Our target is 5-hydroxyisourate hydrolase from Actinomycetes: MTVSTHVLDSTVGRPATAVGVRLECAGDTVATGRTDADGRIPALPTPLEGVYRLVFDLDGRSGFYPEVVITFRVSDPAAHYHVPLLLSPFAYSTYRGS

We start from this antibody Fv, with each chain numbered sequentially: VH: QVQLVQSGAEVKKPGASVKVSCKAFGYTFTNYILHWVRQAPGQGLEWVGWIVPSIDETNYAQKFQGRVTMTRDTSISTAYMELSRLRSDDTAVYYCARERDISARLAIWGQGTMVTVSS VL: DIQMTQSPSSVSASVGDRVTIACRASESIRRALNWYQQRPGKAPQLLIYAASSLQSGVPSRFSGSGSGTDFTLTINSLQPEDFATYYCQQYYSSPLTFGGGTKLEIK

In silico complex, binder last:
């Protein structure tokens, strides 16, 4: 039913606030969001099963990664998915959290 | 043609409220974050806040917290900014502005709405 | 809140001059800085984003530089249409904040 994210700047161990995020499915924008003071977007809608993309705008924050795209599958649209981004100067990671 | 068209000038007395509208044309309204920025006569630009139309989330500068409300009506592609308990130093041109993509690059601006607060 | 300080508040220059305008952030904003141009009676227009990237349609005589806390906008070979007020704006964190502006006047 929804996806959440959390953007953490792991270089300094702090949340990345005000980061723009676009959620896409099948080439269409489903929703947009911006991280809050804790670096979070608590909920973006995932109304249908399918393959979604979270697009993070990091231009100005990251010199090497102006954009990150995390593609993930929604198999149960009634479920909640947590897809965080851990950002470093020359690496990033993501995982399915809870 | 991508465009933001704002409501007309307002004259208000201290203590009143004003609601400024911003109608979007030429793009999918819910795909972009909108900002409100004001400019008092002869002064600089001051950020008021943003609204995320797709999920109806808002973020306000602390100076305006408790007096500003940003809303939208997605059926008519229109955003609103309401400012309450007006005082003379709220006299300004109020702009709505759209991000170019999902970055806070305010590339598309409305024409501005002059709000005058005088007794 | 991140404070943005612009200097000078005004500058007089002639067509053909090179002008630099400074913007300082109260803490590091990395490269998350925009520059806007505002002509009298008009809405602002985006010139530069991410400290140094030119917005589409902006002449190459405009350039931006800097990272961290200190940023500059440079206008090479000033043209008559460049006489306006210039604002920097950080987008590193909320609330977004603008500098106080620099008015560029014809000498």
């Amino acid at each position: 039913m929804t996806v959440s994210t959390h953007v953490l700047d792991s270089t300094v161990g702090r949340p990345a606030t005000a980061v723009g995020v676009r959620l896409e499915c099948a080439g269409d924008t489903v929703a947009t969001g911006r991280t809050d003071a804790d670096g979070r977007i608590p909920a973006l809608p995932t109304p249908l099963e399918g393959v979604y993309r979270l697009v993070f705008d990091l231009d100005g924050r990251s010199g090497f990664y102006p954009e990150v795209v995390i593609t993930f599958r929604v198999s149960d649209p009634a479920a909640h998915y947590h897809v965080p981004l851990l950002l470093s100067p020359f690496a990033y990671s993501t995982y399915r959290g809870s | 043609q991508v465009q933001l068209v704002q409501s007309g000038a307002e004259v208000k007395k201290p203590g009143a409220s004003v609601k400024v509208s911003c109608k979007a044309f030429g793009y999918t309204f819910t795909n972009y974050i909108l900002h409100w920025v004001r400019q008092a006569p002869g002064q600089g630009l001051e950020w008021v806040g943003w609204i995320v139309p797709s999920i109806d989330e808002t973020n306000y500068a602390q100076k305006f917290q408790g007096r500003v409300t940003m809303t939208r009506d997605t059926s008519i592609s229109t955003a609103y900014m309401e400012l309450s308990r007006l005082r003379s130093d709220d006299t300004a041109v109020y702009y709505c502005a759209r991000e170019r993509d999902i970055s806070a690059r305010l590339a598309i601006w409305g024409q501005g709405t002059m709000v005058t607060v005088s007794s | 809140d991140i404070q943005m300080t612009q200097s000078p508040s005004s500058v007089s220059a002639s067509v053909g001059d090179r002008v630099t305008i400074a913007c300082r952030a109260s803490e590091s904003i990395r490269r998350a800085l925009n520059w806007y141009q505002q002509r009298p009676g008009k809405a602002p227009q985006l010139l530069i984003y991410a400290a140094s990237s030119l917005q589409s349609g902006v002449p190459s005589r405009f350039s931006g530089s800097g990272s961290g806390t200190d940023f500059t906008l440079t206008i090479n070979s000033l043209q008559p249409e460049d006489f306006a007020t210039y604002y920097c704006q950080q987008y590193y964190s909320s609330p977004l904040t603008f500098g106080g502006g620099t008015k560029l006047e014809i000498k």

Every structure and effect here comes from comparing computer predictions, and none is measured.

## Variant 1

Given heavy-chain D101R+S103D in CDR-H3, the variant is expected to fall short of the starting design in binding. Position 101 loses its salt bridge to target R22, and the new arginine finds no steady partner, plausibly because like charges repel. Position 103 only grazes target R34 and D57 either way.

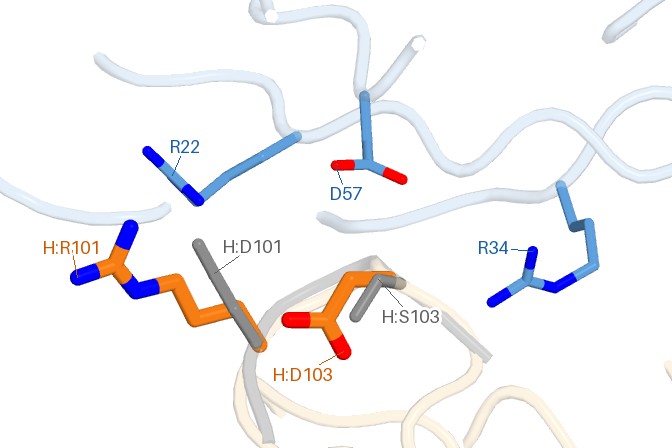
Heavy-chain D101R+S103D beside target R22, R34 and D57, with old side chains gray, new ones orange and target residues blue. Each close-up shows one of several predicted models, with close polar atoms joined by dashes; a bond that most other predictions lack is treated as absent in the text.

## Variant 2

Where we make heavy-chain I55M + light-chain S94T, predicted affinity is roughly preserved. In CDR-H2, methionine gives up isoleucine's packing against target L44, while heavy-chain N31 gains a backbone hydrogen bond to target T32, perhaps compensating. Light-chain 94 stays at the fringe. We keep the starting design.

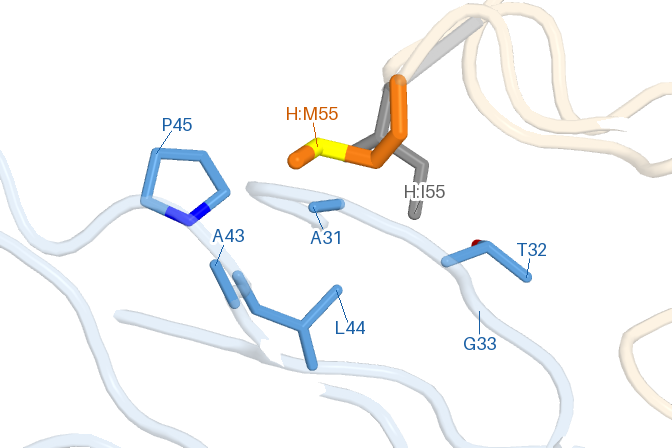
Heavy-chain I55M near target T32, A43, L44 and P45.

## Variant 3

For heavy-chain I33V+I102Q, the computed call is weaker binding than the start. In CDR-H1, the smaller valine no longer rests against target G33 and R34. Glutamine hydrogen-bonds to target R22 but loses packing with V21, V55 and D57, a patch that seems to prefer hydrocarbon. The heavy-chain D101 salt bridge also disappears.

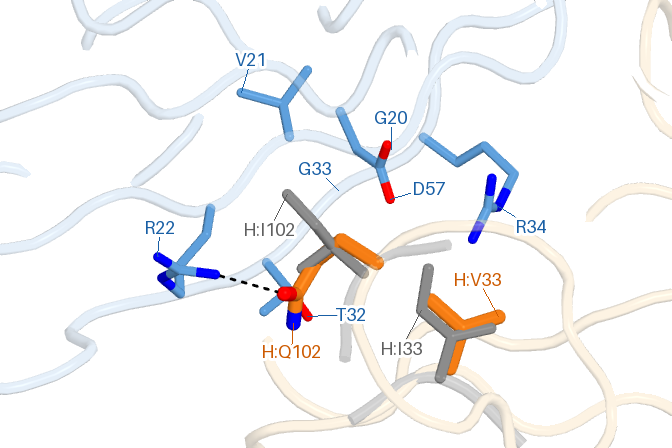
Heavy-chain I33V+I102Q with target V21, R22, G33, R34 and D57.

## Variant 4

The heavy-chain I33F + light-chain Y91F variant greatly underperforms the start in predicted binding. No reliable pose emerges, so we can only infer why. Phenylalanine may crowd target G33 and R34, and removing the tyrosine hydroxyl in CDR-L3 forfeits a hydrogen bond to the backbone of target D59.

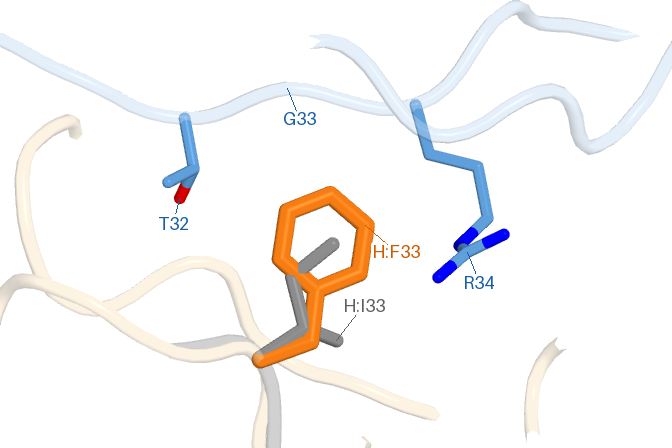
Heavy-chain I33F, laid onto the earlier pose, beside target T32, G33 and R34.

## Variant 5

Due to heavy-chain I33D+I102P, the modelled interaction is severely undermined, even though aspartate forms a salt bridge with target R34. Isoleucine 102 lies against target G20, V21, R22, V55 and D57, whereas proline merely brushes D57. Its backbone hydrogen bond to target R34 goes too, possibly because proline lacks an amide hydrogen.

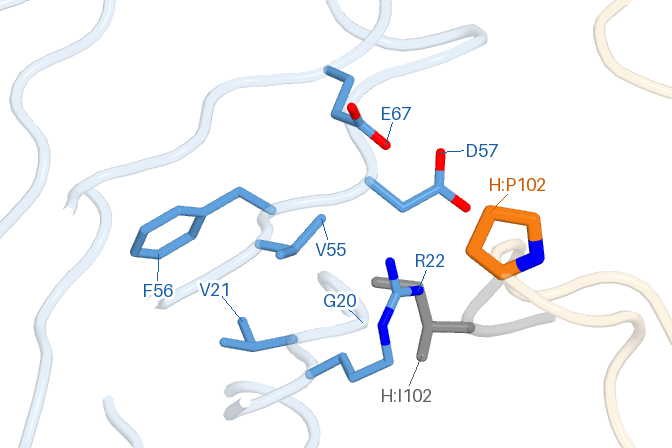
Heavy-chain I102P with target G20, V21, R22, V55 and D57.

## Variant 6

We examine binding for heavy-chain D101S + light-chain Y92F, and the prediction is a gain over the start. Serine replaces the salt bridge to target R22 with a hydrogen bond, so that charge appears dispensable. Phenylalanine retains the packing and backbone hydrogen bond with target R61. These contacts don't clearly explain the gain. We carry both swaps forward as the best design so far.

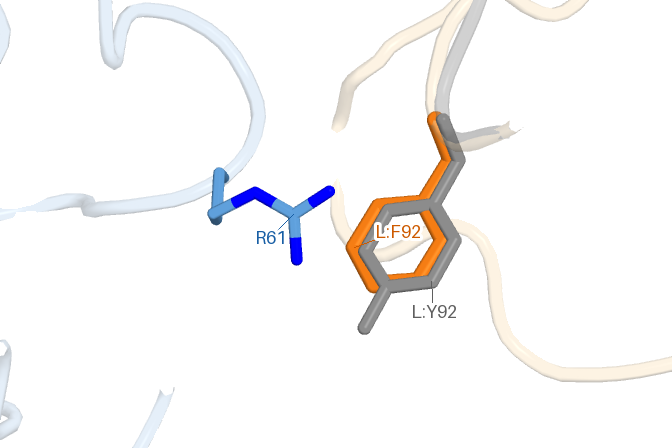
Light-chain Y92F beside target R61.

## Variant 7

Given heavy-chain R105L + light-chain F92V, binding is expected to fall far short of the best design so far. In CDR-H3, arginine's salt bridges to target D57 and D59 vanish, and leucine makes no lasting contact. Valine keeps the backbone bond to target R61 but loses the packing. We can't divide the blame.

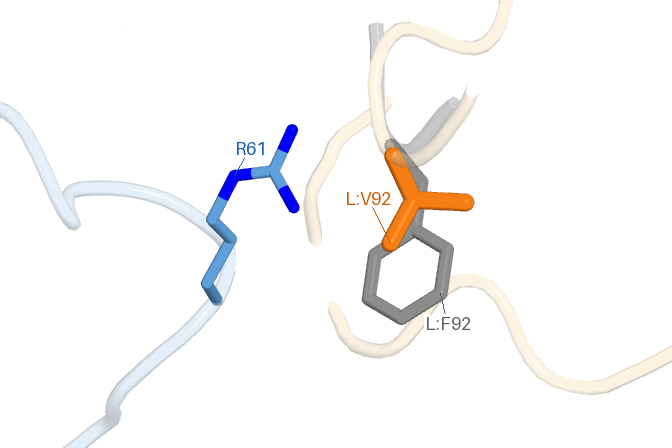
Light-chain F92V beside target R61.

## Variant 8

Where we make light-chain R31N+A32K, predicted affinity drops sharply, with no dependable pose. Both original CDR-L1 residues hydrogen-bond to target G60, backbone to backbone. Such a close approach probably leaves little room for lysine, though the asparagine may also contribute.

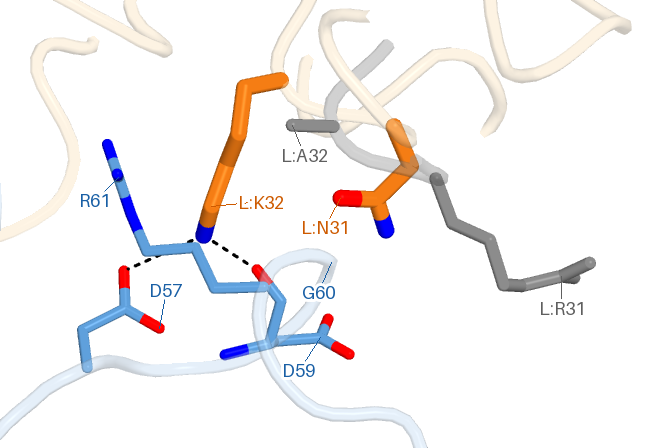
Light-chain R31N+A32K with target D57, D59, G60 and R61.

## Variant 9

For light-chain R30F+Y91F, the computed call is much weaker binding than the best design so far, and the pose is uncertain. Arginine 30 forms a salt bridge with target D9 and hydrogen-bonds to the backbone of target R61, while tyrosine 91 bonds to that of D59. Phenylalanine side chains can do none of this, which may explain the loss.

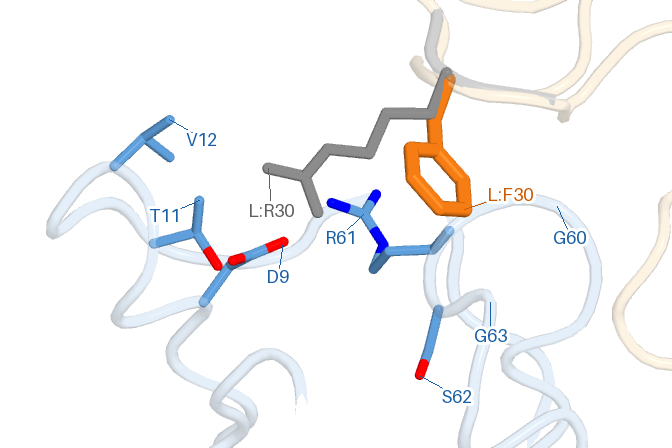
Light-chain R30F, laid onto the earlier pose, near target D9, G60 and R61.

## Variant 10

The heavy-chain E99W + light-chain R31L variant's predicted binding trails the best design so far by a wide margin. We have no trustworthy pose to inspect. Bulky, neutral tryptophan cannot reproduce glutamate's salt bridge to target R34, and leucine may disturb the fit around target G60.

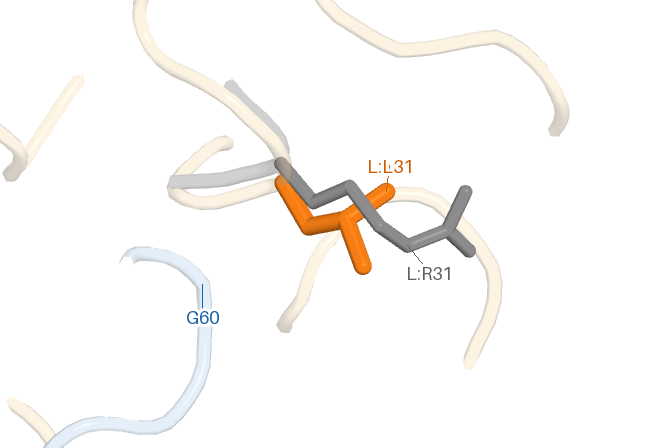
Light-chain R31L, laid onto the earlier pose, beside target G60.

## Variant 11

Due to heavy-chain I33T+R105E, the modelled interaction is weakened relative to the best design so far. Threonine only skims target R34, where isoleucine sits snugly. Glutamate trades the salt bridges with target D57 and D59 for a negative charge near D57, which is presumably repulsive.

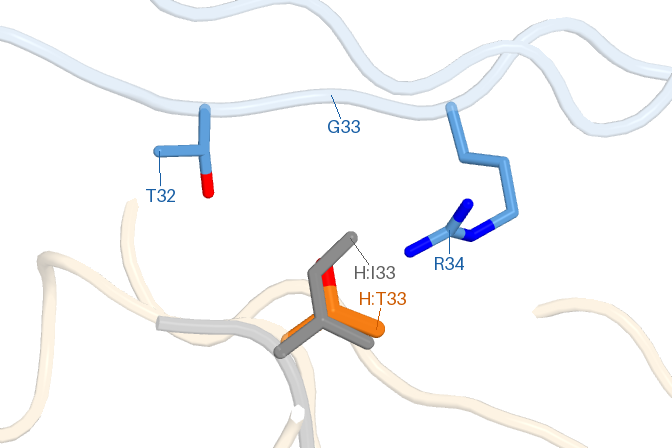
Heavy-chain I33T beside target T32, G33 and R34.

## Variant 12

We examine binding for heavy-chain I102Y + light-chain F92Q, and the prediction is a large loss against the best design so far. Tyrosine covers much of isoleucine's patch and hydrogen-bonds to target E67, but the backbone bond to target R34 is gone, perhaps because the larger ring shifts the loop. Glutamine holds target R61 through the backbone alone.

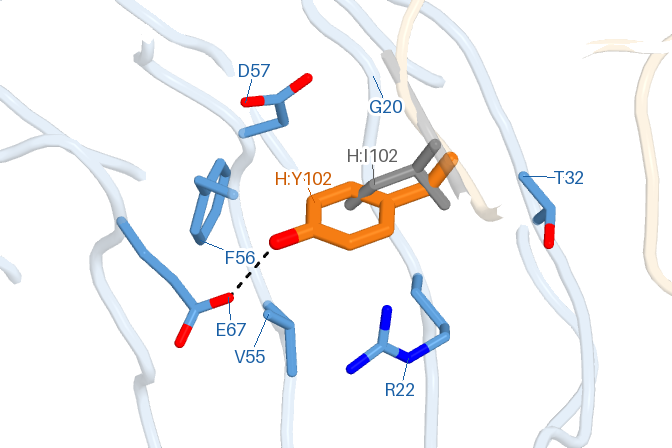
Heavy-chain I102Y with target G20, R22, V55, F56, D57 and E67.

## Variant 13

Given heavy-chain S101G + light-chain L96F, the variant is expected to surpass the best design so far in binding. In CDR-L3, leucine has no steady contact, while phenylalanine reaches target A18 and R34. Glycine gives up the hydrogen bond to target R22, and heavy-chain R105 loses both salt bridges. The new packing, glycine's backbone freedom or both may outweigh those losses. We carry both swaps forward.

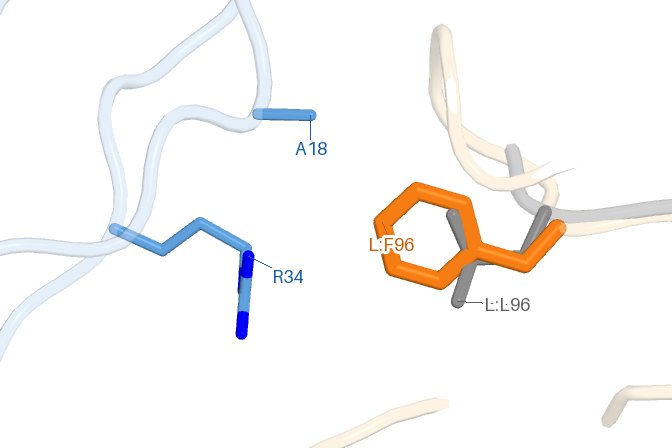
Light-chain L96F beside target A18 and R34.

## Variant 14

Where we make heavy-chain R105Y + light-chain F92Y, predicted affinity stays about level with the best design so far. Heavy-chain 105, lacking a steady contact as arginine, now hydrogen-bonds to target D59, and heavy-chain S103 bonds to target D57. Light-chain 92 keeps its backbone bond to target R61 but loses the packing. The changes may offset one another, and we keep neither swap.

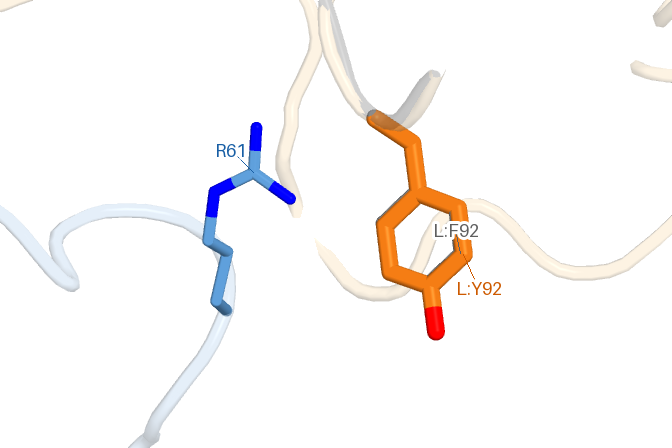
Light-chain F92Y beside target R61.

## Variant 15

For heavy-chain V52S + light-chain F92Y, the computed call is improved binding over the best design so far. In CDR-H2, valine only grazes target T32 and G33, whereas serine hydrogen-bonds to the T32 backbone. Heavy-chain N31 gains a backbone bond to target T32, and heavy-chain I33 settles against T32 and G33. Light-chain 92 again keeps just its backbone bond to target R61. The contacts suggest that small, polar serine lets this strand fit more closely, though the swap is never tested alone. We keep both.

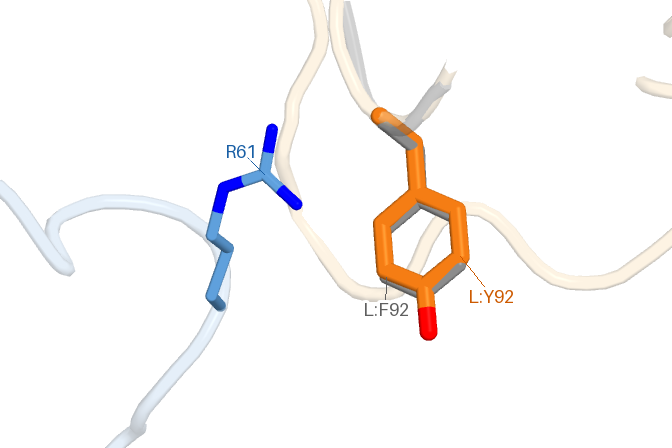
Light-chain F92Y next to target R61.

## What this target wants

Variant 15 is the best design overall: VH: QVQLVQSGAEVKKPGASVKVSCKAFGYTFTNYILHWVRQAPGQGLEWVGWISPSIDETNYAQKFQGRVTMTRDTSISTAYMELSRLRSDDTAVYYCARERGISARLAIWGQGTMVTVSS VL: DIQMTQSPSSVSASVGDRVTIACRASESIRRALNWYQQRPGKAPQLLIYAASSLQSGVPSRFSGSGSGTDFTLTINSLQPEDFATYYCQQYYSSPFTFGGGTKLEIK

It is predicted to bind far better than the start, with a confidently modelled interface. Its net swaps are heavy-chain V52S+D101G and light-chain L96F, since light-chain 92 returns to tyrosine.

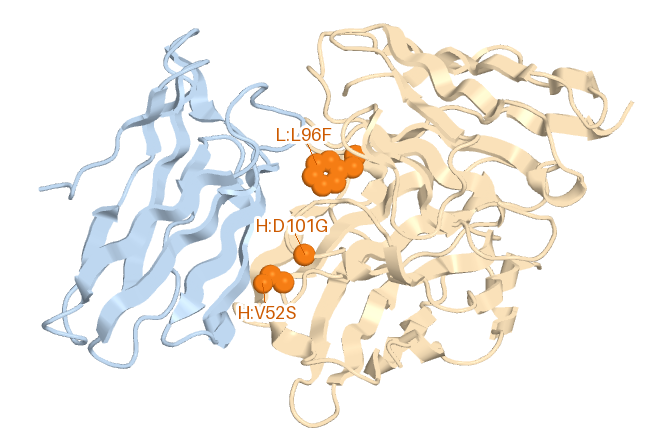
The whole final complex, with the target pale blue, the binder pale orange and side chains that differ from the start as orange spheres.

The predictions favor surrounding target R34 with an acid at heavy-chain 99, isoleucine at heavy-chain 33, and aromatic rings at heavy-chain 50 and light-chain 96. They favor isoleucine at heavy-chain 102, which covers the patch around target V21 and V55 while its backbone bonds to R34. Serines at heavy-chain 52 and 54 suit the backbone of target T32, and heavy-chain 101 fares best small and neutral.

Along the target's D59 to R61 loop, they favor keeping light-chain R30, which also pairs with target D9, the close backbone fit of light-chain R31 and A32, the hydroxyl of light-chain Y91, and phenylalanine or tyrosine at light-chain 92.

Because the swaps come in pairs, individual warnings are tentative. Still, the predictions argue against replacing heavy-chain I33 or I102, adding bulk near target G60, stripping the polar groups from heavy-chain 99 or light-chain 30 and 91, and placing like charges beside target R22 or D57.